How can a protein grip a surface crowded with charge? The site on this target, a response regulator from an unclassified Butyrivibrio, scatters a few hydrophobic side chains among lysines, aspartates and glutamates. Covering charged groups strips away their water, a cost that new interactions must repay.

Target sequence: MRVLNIEDTPTKHRAIRDVLESCRVTDIDHEMYLDDGVARYKEALAAGNPYDLLITDMWYPPEKGMKEAECGDILVKLADKEHWDVPILVCSNQHYNYQNILGTLYFSENVDWEGQLRKYVEEIKKKK

Starting binder, a nanobody: QVQLQESGGGLVQAGGSLRLSCAASGTKVYIIYFGWYRQAPGKEREFVAAIMRSGYAAYADSVKGRFTISRDNAKNTVYLQMNSLKPEDTAVYYCAVEVYDLSSGSLDIYWGQGTQVTVSS

Co-folded model of the target and the binder:
Amino acid sequence: MRVLNIEDTPTKHRAIRDVLESCRVTDIDHEMYLDDGVARYKEALAAGNPYDLLITDMWYPPEKGMKEAECGDILVKLADKEHWDVPILVCSNQHYNYQNILGTLYFSENVDWEGQLRKYVEEIKKKK
Amino acid sequence: QVQLQESGGGLVQAGGSLRLSCAASGTKVYIIYFGWYRQAPGKEREFVAAIMRSGYAAYADSVKGRFTISRDNAKNTVYLQMNSLKPEDTAVYYCAVEVYDLSSGSLDIYWGQGTQVTVSS
């Protein structure tokens, strides 16, 4: 199972990685910018080794040197426009009703987001 | 907010080649992709080709193998190399750009003025 996490906060990425590793998911790639994340996804697809899951934060810079923007929204809209088949999780403290995502991962100290992520991972494994 | 400058049209004999270009300028936006559309007299505007920031390109079936779209991200410019031109390629060619407005979160499309391509038999 291959996972791409697009996230500009290293400690948040590490927390997500730790949960994925607890589910025996070890093929985990990280990008800090939208452009790099999209390029990584496209490269994997073209090489015949696509990602099984994309995890995106909502707010991070589109490219190196740019100010933070709502890149999770851009990513989801891009995936819809290009008809990407990959499941997408949006990591946020808010709920989103996008028609083309697997769900929202509520990253908060007061929420069992680790349990939420494990549940999504098992859901993906069952559909394989 | 986005201004498009098209160039490269003209008159060419069948079997010939032309290269169109379109330069985008404007306020800070995130350009999703560039596209080329064309409109022949008495017909609806039709899709020709589009290219993503990543370089991924899509083509209409009628131009596959003859036309190549490319972009220069540093110049915010898109090119359409048109080879093996046919009289049925005669049309006004329009550059289009789809942008994500970083402040509003909206997707908008902007159109160039059009450039005439005429292919004689």

Residues are numbered sequentially along each chain, not by an antibody scheme. All structures and outcomes described here are computed predictions, unverified by measurement.

## Trial 1: Tyr100→Phe

In the binder's CDR3 loop, Tyr100 hydrogen-bonds to target Asp73 and rests against Ile74. Compared with the running best, here the starting design, the Phe variant is predicted to bind more weakly. It has no reliable pose, but since only the hydroxyl is removed, the bond to Asp73 probably matters.

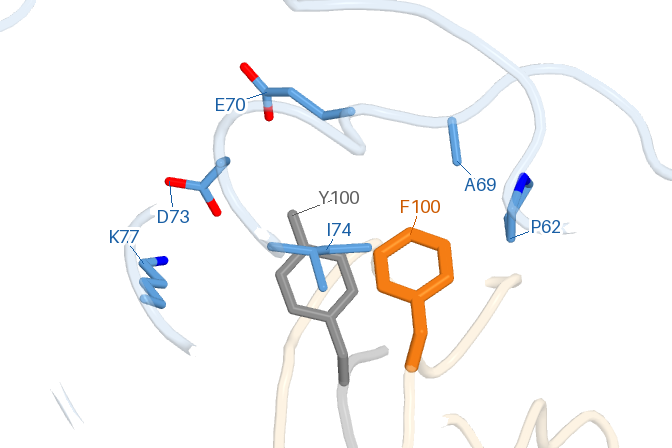
Tyr100→Phe, with the old side chain gray, the new one orange, and target residues including Asp73 and Ile74 blue. Here and below, any dashes link polar atoms that lie close in one sampled model; only those that persist from model to model count as bonds in the text.

## Trial 2: Met52→Tyr

Binder Met52, in CDR2, makes no consistent target contact. When Tyr replaces it, predicted binding improves, and this becomes the running best. The ring lies against target Val38 and Lys42 and the residue hydrogen-bonds to Lys42, apparently making use of an idle position. Elsewhere, binder Ser54 meets target Asp35, while binder Glu98 loses its salt bridge to target Lys81.

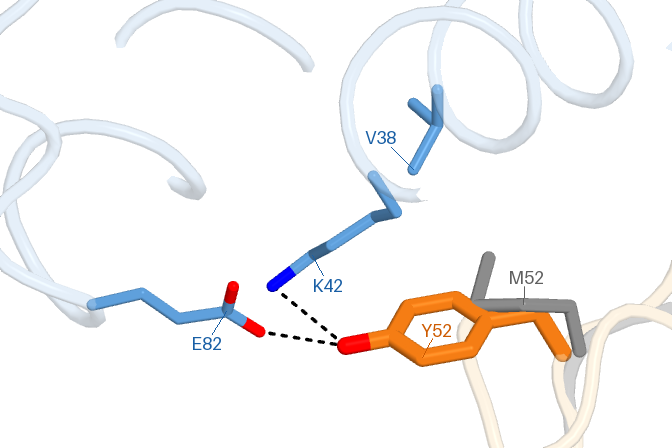
Met52→Tyr near target Val38, Lys42 and Glu82, with the old binder overlaid on the new pose.

## Trial 3: Tyr52→Lys

Lysine now replaces the binder ring that touches target Val38 and Lys42. The modelled hold is far looser, and no dependable pose emerges. A flexible cation likely loses the ring's packing while repelling Lys42.

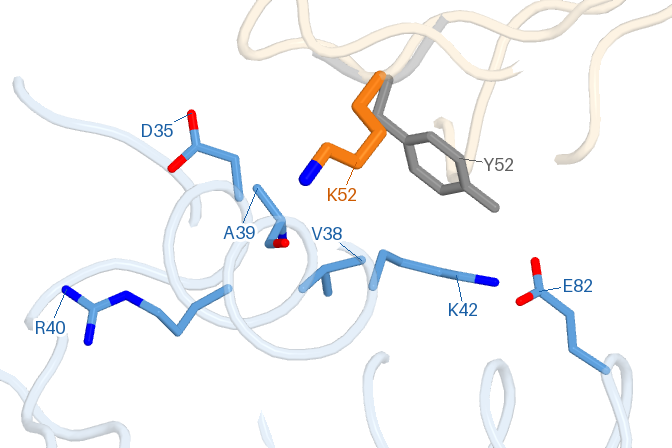
Tyr52→Lys overlaid on the earlier pose, near target Val38 and Lys42.

## Trial 4: Leu107→Tyr

Binder Leu107, in CDR3, nestles against target Lys77, Leu78 and Lys81, with a backbone hydrogen bond to Lys81. The predicted effect of Tyr here is weaker binding. The variant's placement is uncertain; a broad ring may fit poorly where leucine sits.

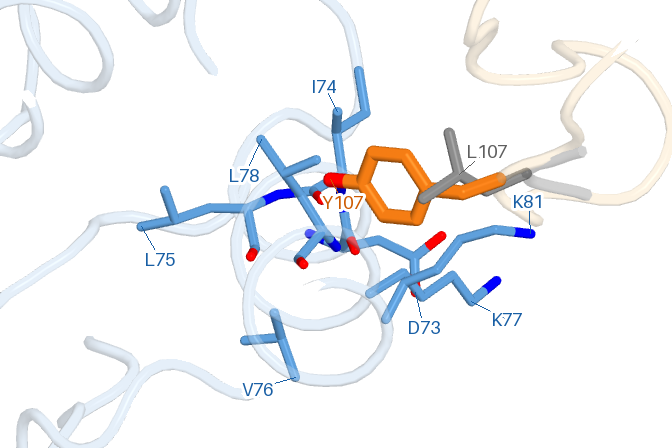
Leu107→Tyr overlaid on the earlier pose, near target Lys77, Leu78 and Lys81.

## Trial 5: Tyr56→Pro

Binder Tyr56, in CDR2, lies across target Lys42 and Glu43. Against the running best, the Pro variant is expected to bind far more weakly. Its contacts cannot be assigned, but proline both removes the aromatic surface and constrains the backbone, and either could be responsible.

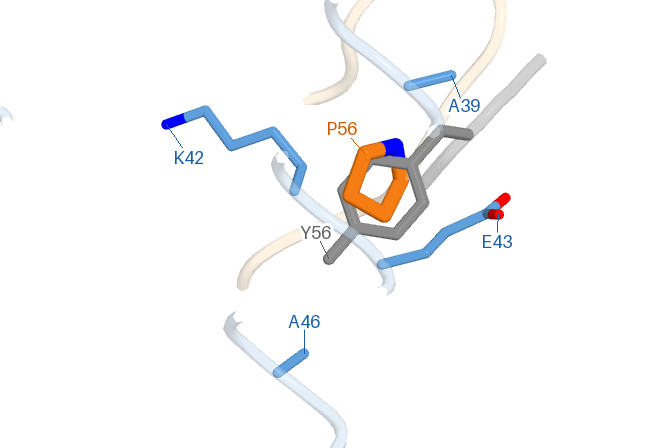
Tyr56→Pro beside target Lys42 and Glu43.

## Trial 6: Tyr52→Arg

When Arg replaces binder Tyr52, the partner of target Val38 and Lys42, computed binding is greatly weakened. No convincing pose results. Arginine offers a flat group and hydrogen-bond donors yet fares like lysine, suggesting that positive charge is unwelcome beside Lys42, or that neither can replace the phenol.

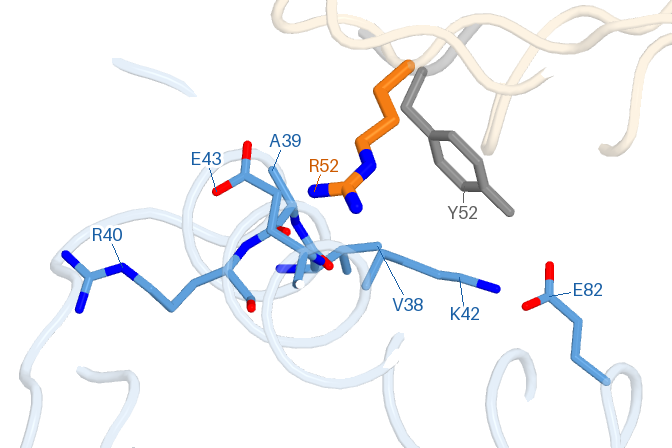
Tyr52→Arg overlaid on the earlier pose, near target Val38, Lys42 and Glu82.

## Trial 7: Tyr30→Lys

Binder Tyr30, in CDR1, leans on the target's loop residues Pro62 and Met66. With Lys, the predicted hold is looser. The binder adopts a different pose, in which Lys30 only grazes target Asp35. A charged side chain is probably a poor partner for the nonpolar loop patch.

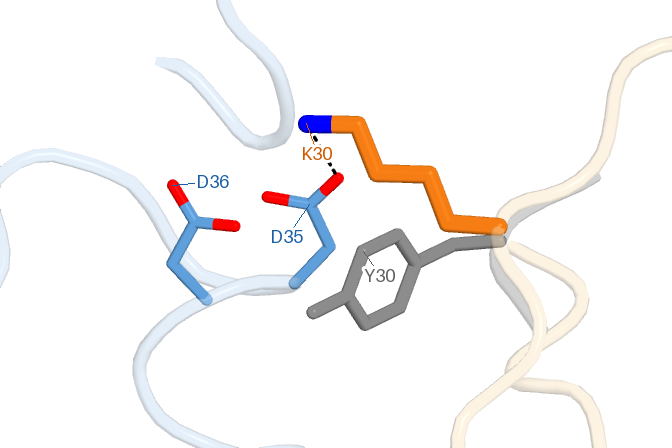
Tyr30→Lys near target Asp35 and Asp36, with the old binder overlaid on the new pose.

## Trial 8: Leu107→Ile

Binder Leu107, against target Lys77, Leu78 and Lys81, is exchanged for its isomer. The expected effect is weaker binding. Isoleucine touches the same three residues, while binder Tyr30 loses contact with target Met66. Branching nearer the backbone may alter the fit, though the local contacts do not explain the decline.

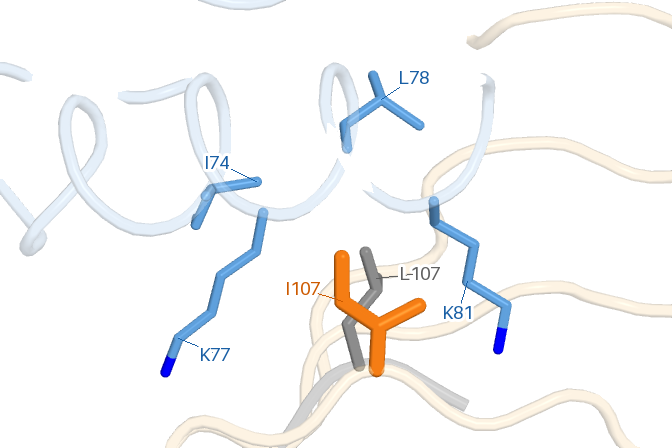
Leu107→Ile beside target Lys77, Leu78 and Lys81.

## Trial 9: Tyr100→Gln

Glutamine replaces binder Tyr100, which engages target Asp73 and Ile74. Relative to the running best, this variant is predicted to bind far more weakly. Its pose is unresolved. An amide can donate a hydrogen bond, but presumably lacks the reach and packing surface that the ring provides.

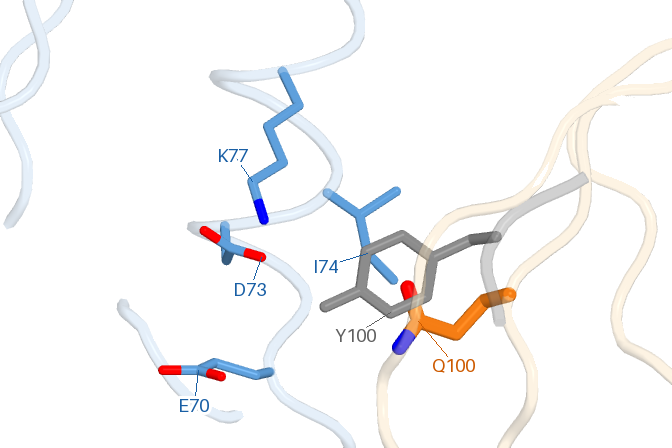
Tyr100→Gln beside target Asp73 and Ile74.

## Trial 10: Gly105→Glu

Binder Gly105, in CDR3, makes a backbone hydrogen bond to target Lys77. When Glu is introduced, modelled binding is weakened. That bond survives, but the new carboxylate sits near target Glu70 and Asp73, where repulsion is likely. At target Lys81, binder Glu98 regains its salt bridge and binder Leu107 loses its backbone hydrogen bond.

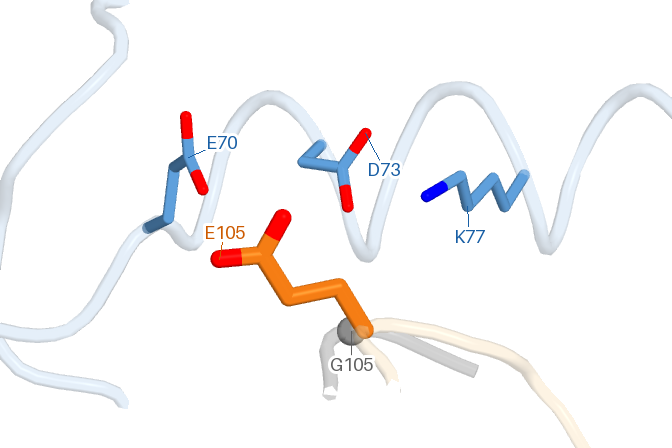
Gly105→Glu beside target Glu70, Asp73 and Lys77.

## Trial 11: Ile109→Val

Binder Ile109, in CDR3, touches target Lys81. With Val, the predicted hold is about the same, so the running best keeps Ile. Valine only brushes Lys81, and binder Leu107 loses its backbone bond to that lysine, suggesting that neither contact is decisive.

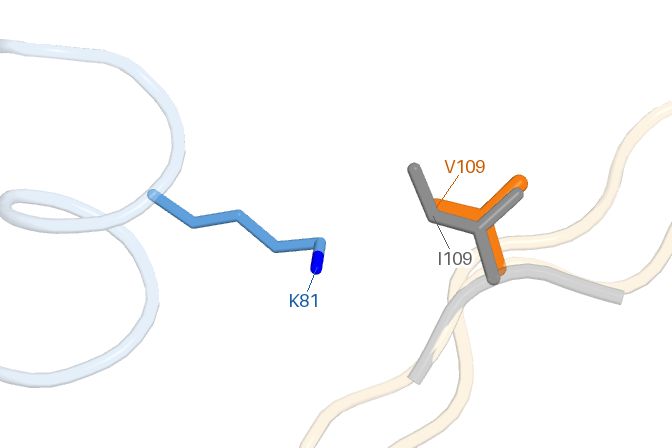
Ile109→Val beside target Lys81.

## Trial 12: Tyr100→Asn

A shorter amide now replaces binder Tyr100 at target Asp73 and Ile74. The computed effect is much weaker binding, with no trustworthy pose. Both amides cost more than phenylalanine did, which suggests that the ring contributes as well as the hydroxyl.

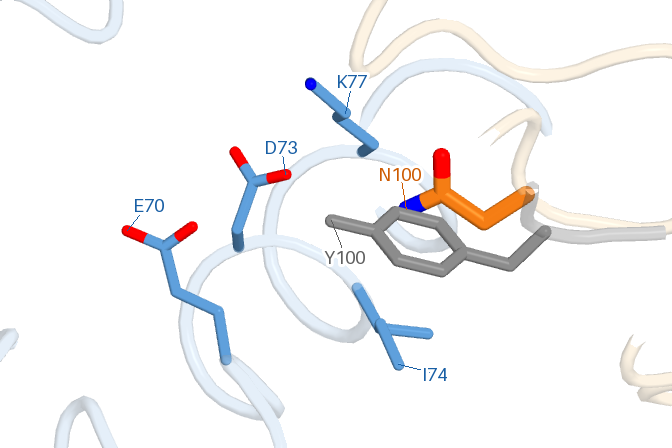
Tyr100→Asn overlaid on the earlier pose, near target Asp73 and Ile74.

## Trial 13: Glu98→Leu

In the running best, binder Glu98 of CDR3 lacks its original salt bridge and lies near the like-charged target Glu82. The Leu variant is predicted to bind far more tightly, and is carried forward. Leucine settles against target Lys81, although binder Leu107 gives up its contact with target Leu78 and its backbone bond to Lys81. The gain plausibly combines relief of repulsion with nonpolar packing: beneath its charged tip, lysine is a hydrocarbon chain.

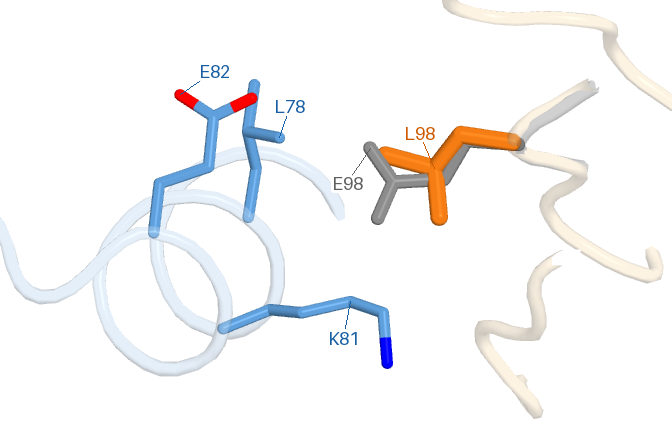
Glu98→Leu beside target Leu78, Lys81 and Glu82.

## Trial 14: Tyr52→Phe

Binder Tyr52 touches target Val38 and Lys42, and now hydrogen-bonds to both Lys42 and Glu82. When Phe is introduced, predicted binding is sharply weakened. The pose changes, putting the ring against target Asp35, Val38 and Ala39. The hydroxyl therefore seems to help fix the binder's position in a way that packing alone cannot.

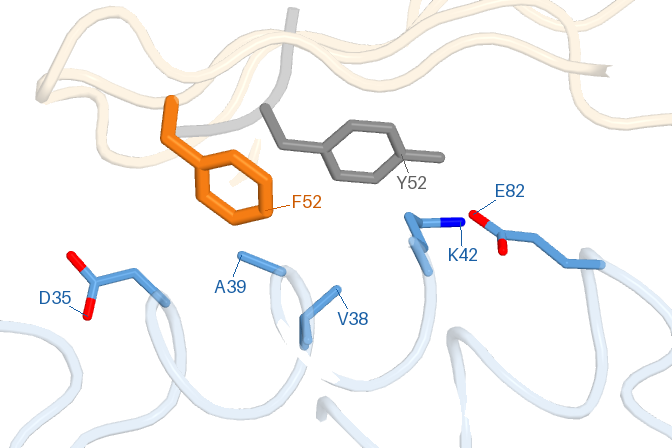
Tyr52→Phe with target Asp35, Val38, Ala39, Lys42 and Glu82.

## Trial 15: Tyr30→Glu

An acid replaces binder Tyr30 at target Pro62 and Met66. The expected hold is far looser, and the binder cannot be placed with confidence. Like lysine, glutamate probably suits this nonpolar patch poorly, and nearby target Asp35 and Glu63 may also repel it.

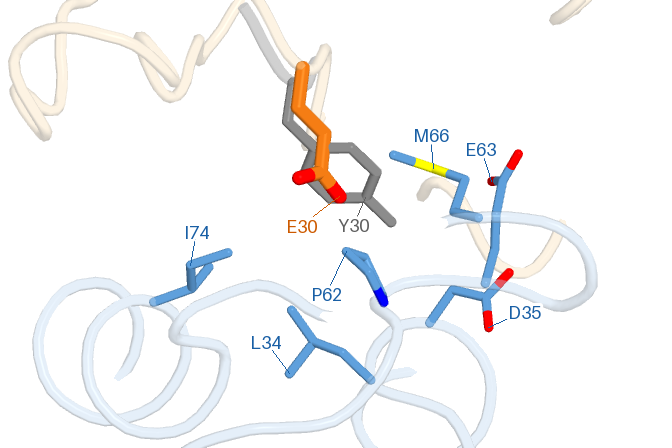
Tyr30→Glu overlaid on the earlier pose, near target Asp35, Pro62, Glu63 and Met66.

## Trial 16: Tyr30→Leu

An aliphatic side chain replaces the same binder ring at target Pro62 and Met66. The predicted effect is stronger binding, making this the running best. Leu30 keeps only the Pro62 contact. Binder Arg53 gains packing and a salt bridge with target Asp35, and binder Leu107 recovers target Leu78. In exchange, binder Tyr52, Arg53 and Tyr56 lose packing against target Val38, Glu63 and Ala39, respectively. A smaller nonpolar residue may satisfy the patch while letting neighbouring loops settle better.

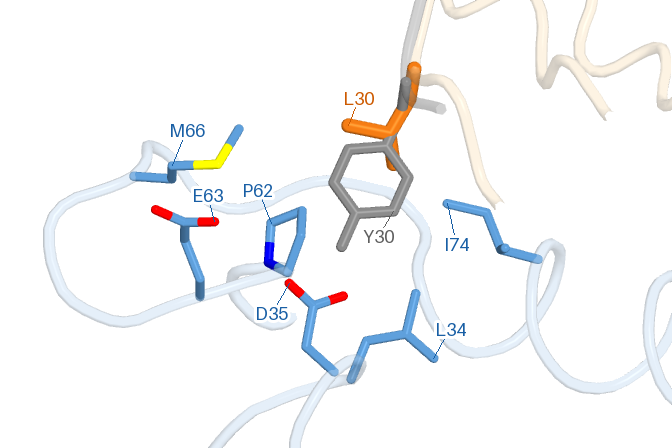
Tyr30→Leu near target Asp35, Pro62 and Met66.

## Trial 17: Leu107→Glu

Glutamate replaces binder Leu107 among target Lys77, Leu78 and Lys81. Against the running best, the variant is computed to bind far more weakly. It has no well-defined pose. Two lysines might seem to invite an acid, but this position probably depends on nonpolar contact with their stems and with Leu78.

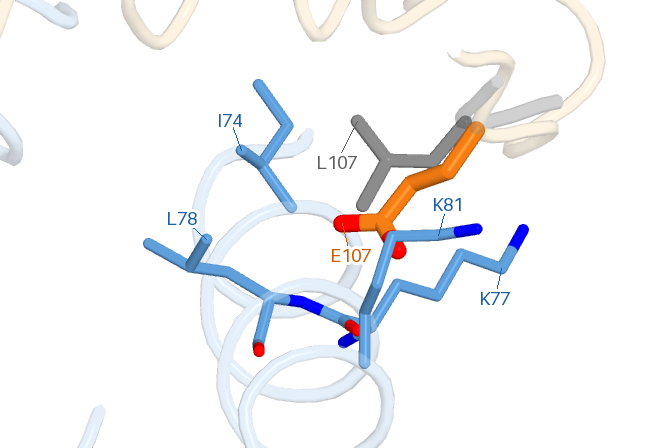
Leu107→Glu overlaid on the earlier pose, near target Lys77, Leu78 and Lys81.

## What the target asks of a binder

The best design overall carries Tyr30→Leu/Met52→Tyr/Glu98→Leu. It is predicted to bind far better than the start, with a confidently modelled interface.

Final sequence: QVQLQESGGGLVQAGGSLRLSCAASGTKVLIIYFGWYRQAPGKEREFVAAIYRSGYAAYADSVKGRFTISRDNAKNTVYLQMNSLKPEDTAVYYCAVLVYDLSSGSLDIYWGQGTQVTVSS

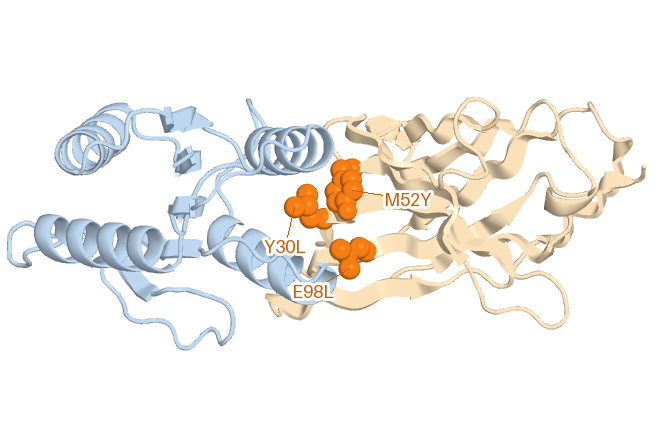
The final complex, with the target pale blue, the binder pale orange, and the side chains of Tyr30→Leu/Met52→Tyr/Glu98→Leu as orange spheres.

The predictions favor tyrosine at binder positions 52 and 100, where packing and hydrogen bonding come together: the first bonds to target Lys42 and Glu82, the second to target Asp73. They favor leucine at binder position 30, against target Pro62, and at 98 and 107, along the target surface formed by Lys77, Leu78 and Lys81.

Around these, binder Tyr56 covers target Lys42 and Glu43, and binder Gly105 bonds through its backbone to target Lys77. Binder Arg53 forms salt bridges with target Asp35 and Glu63, though no substitution tests its importance.

The predictions disfavor removing the hydroxyl at binder position 52 or 100, amides at 100, proline at 56, and a bulkier or differently branched residue at 107. They also disfavor every charge introduced, at 30, 52, 105 and 107. Charged as this site is, its modelled gains come from well-fitted, uncharged side chains.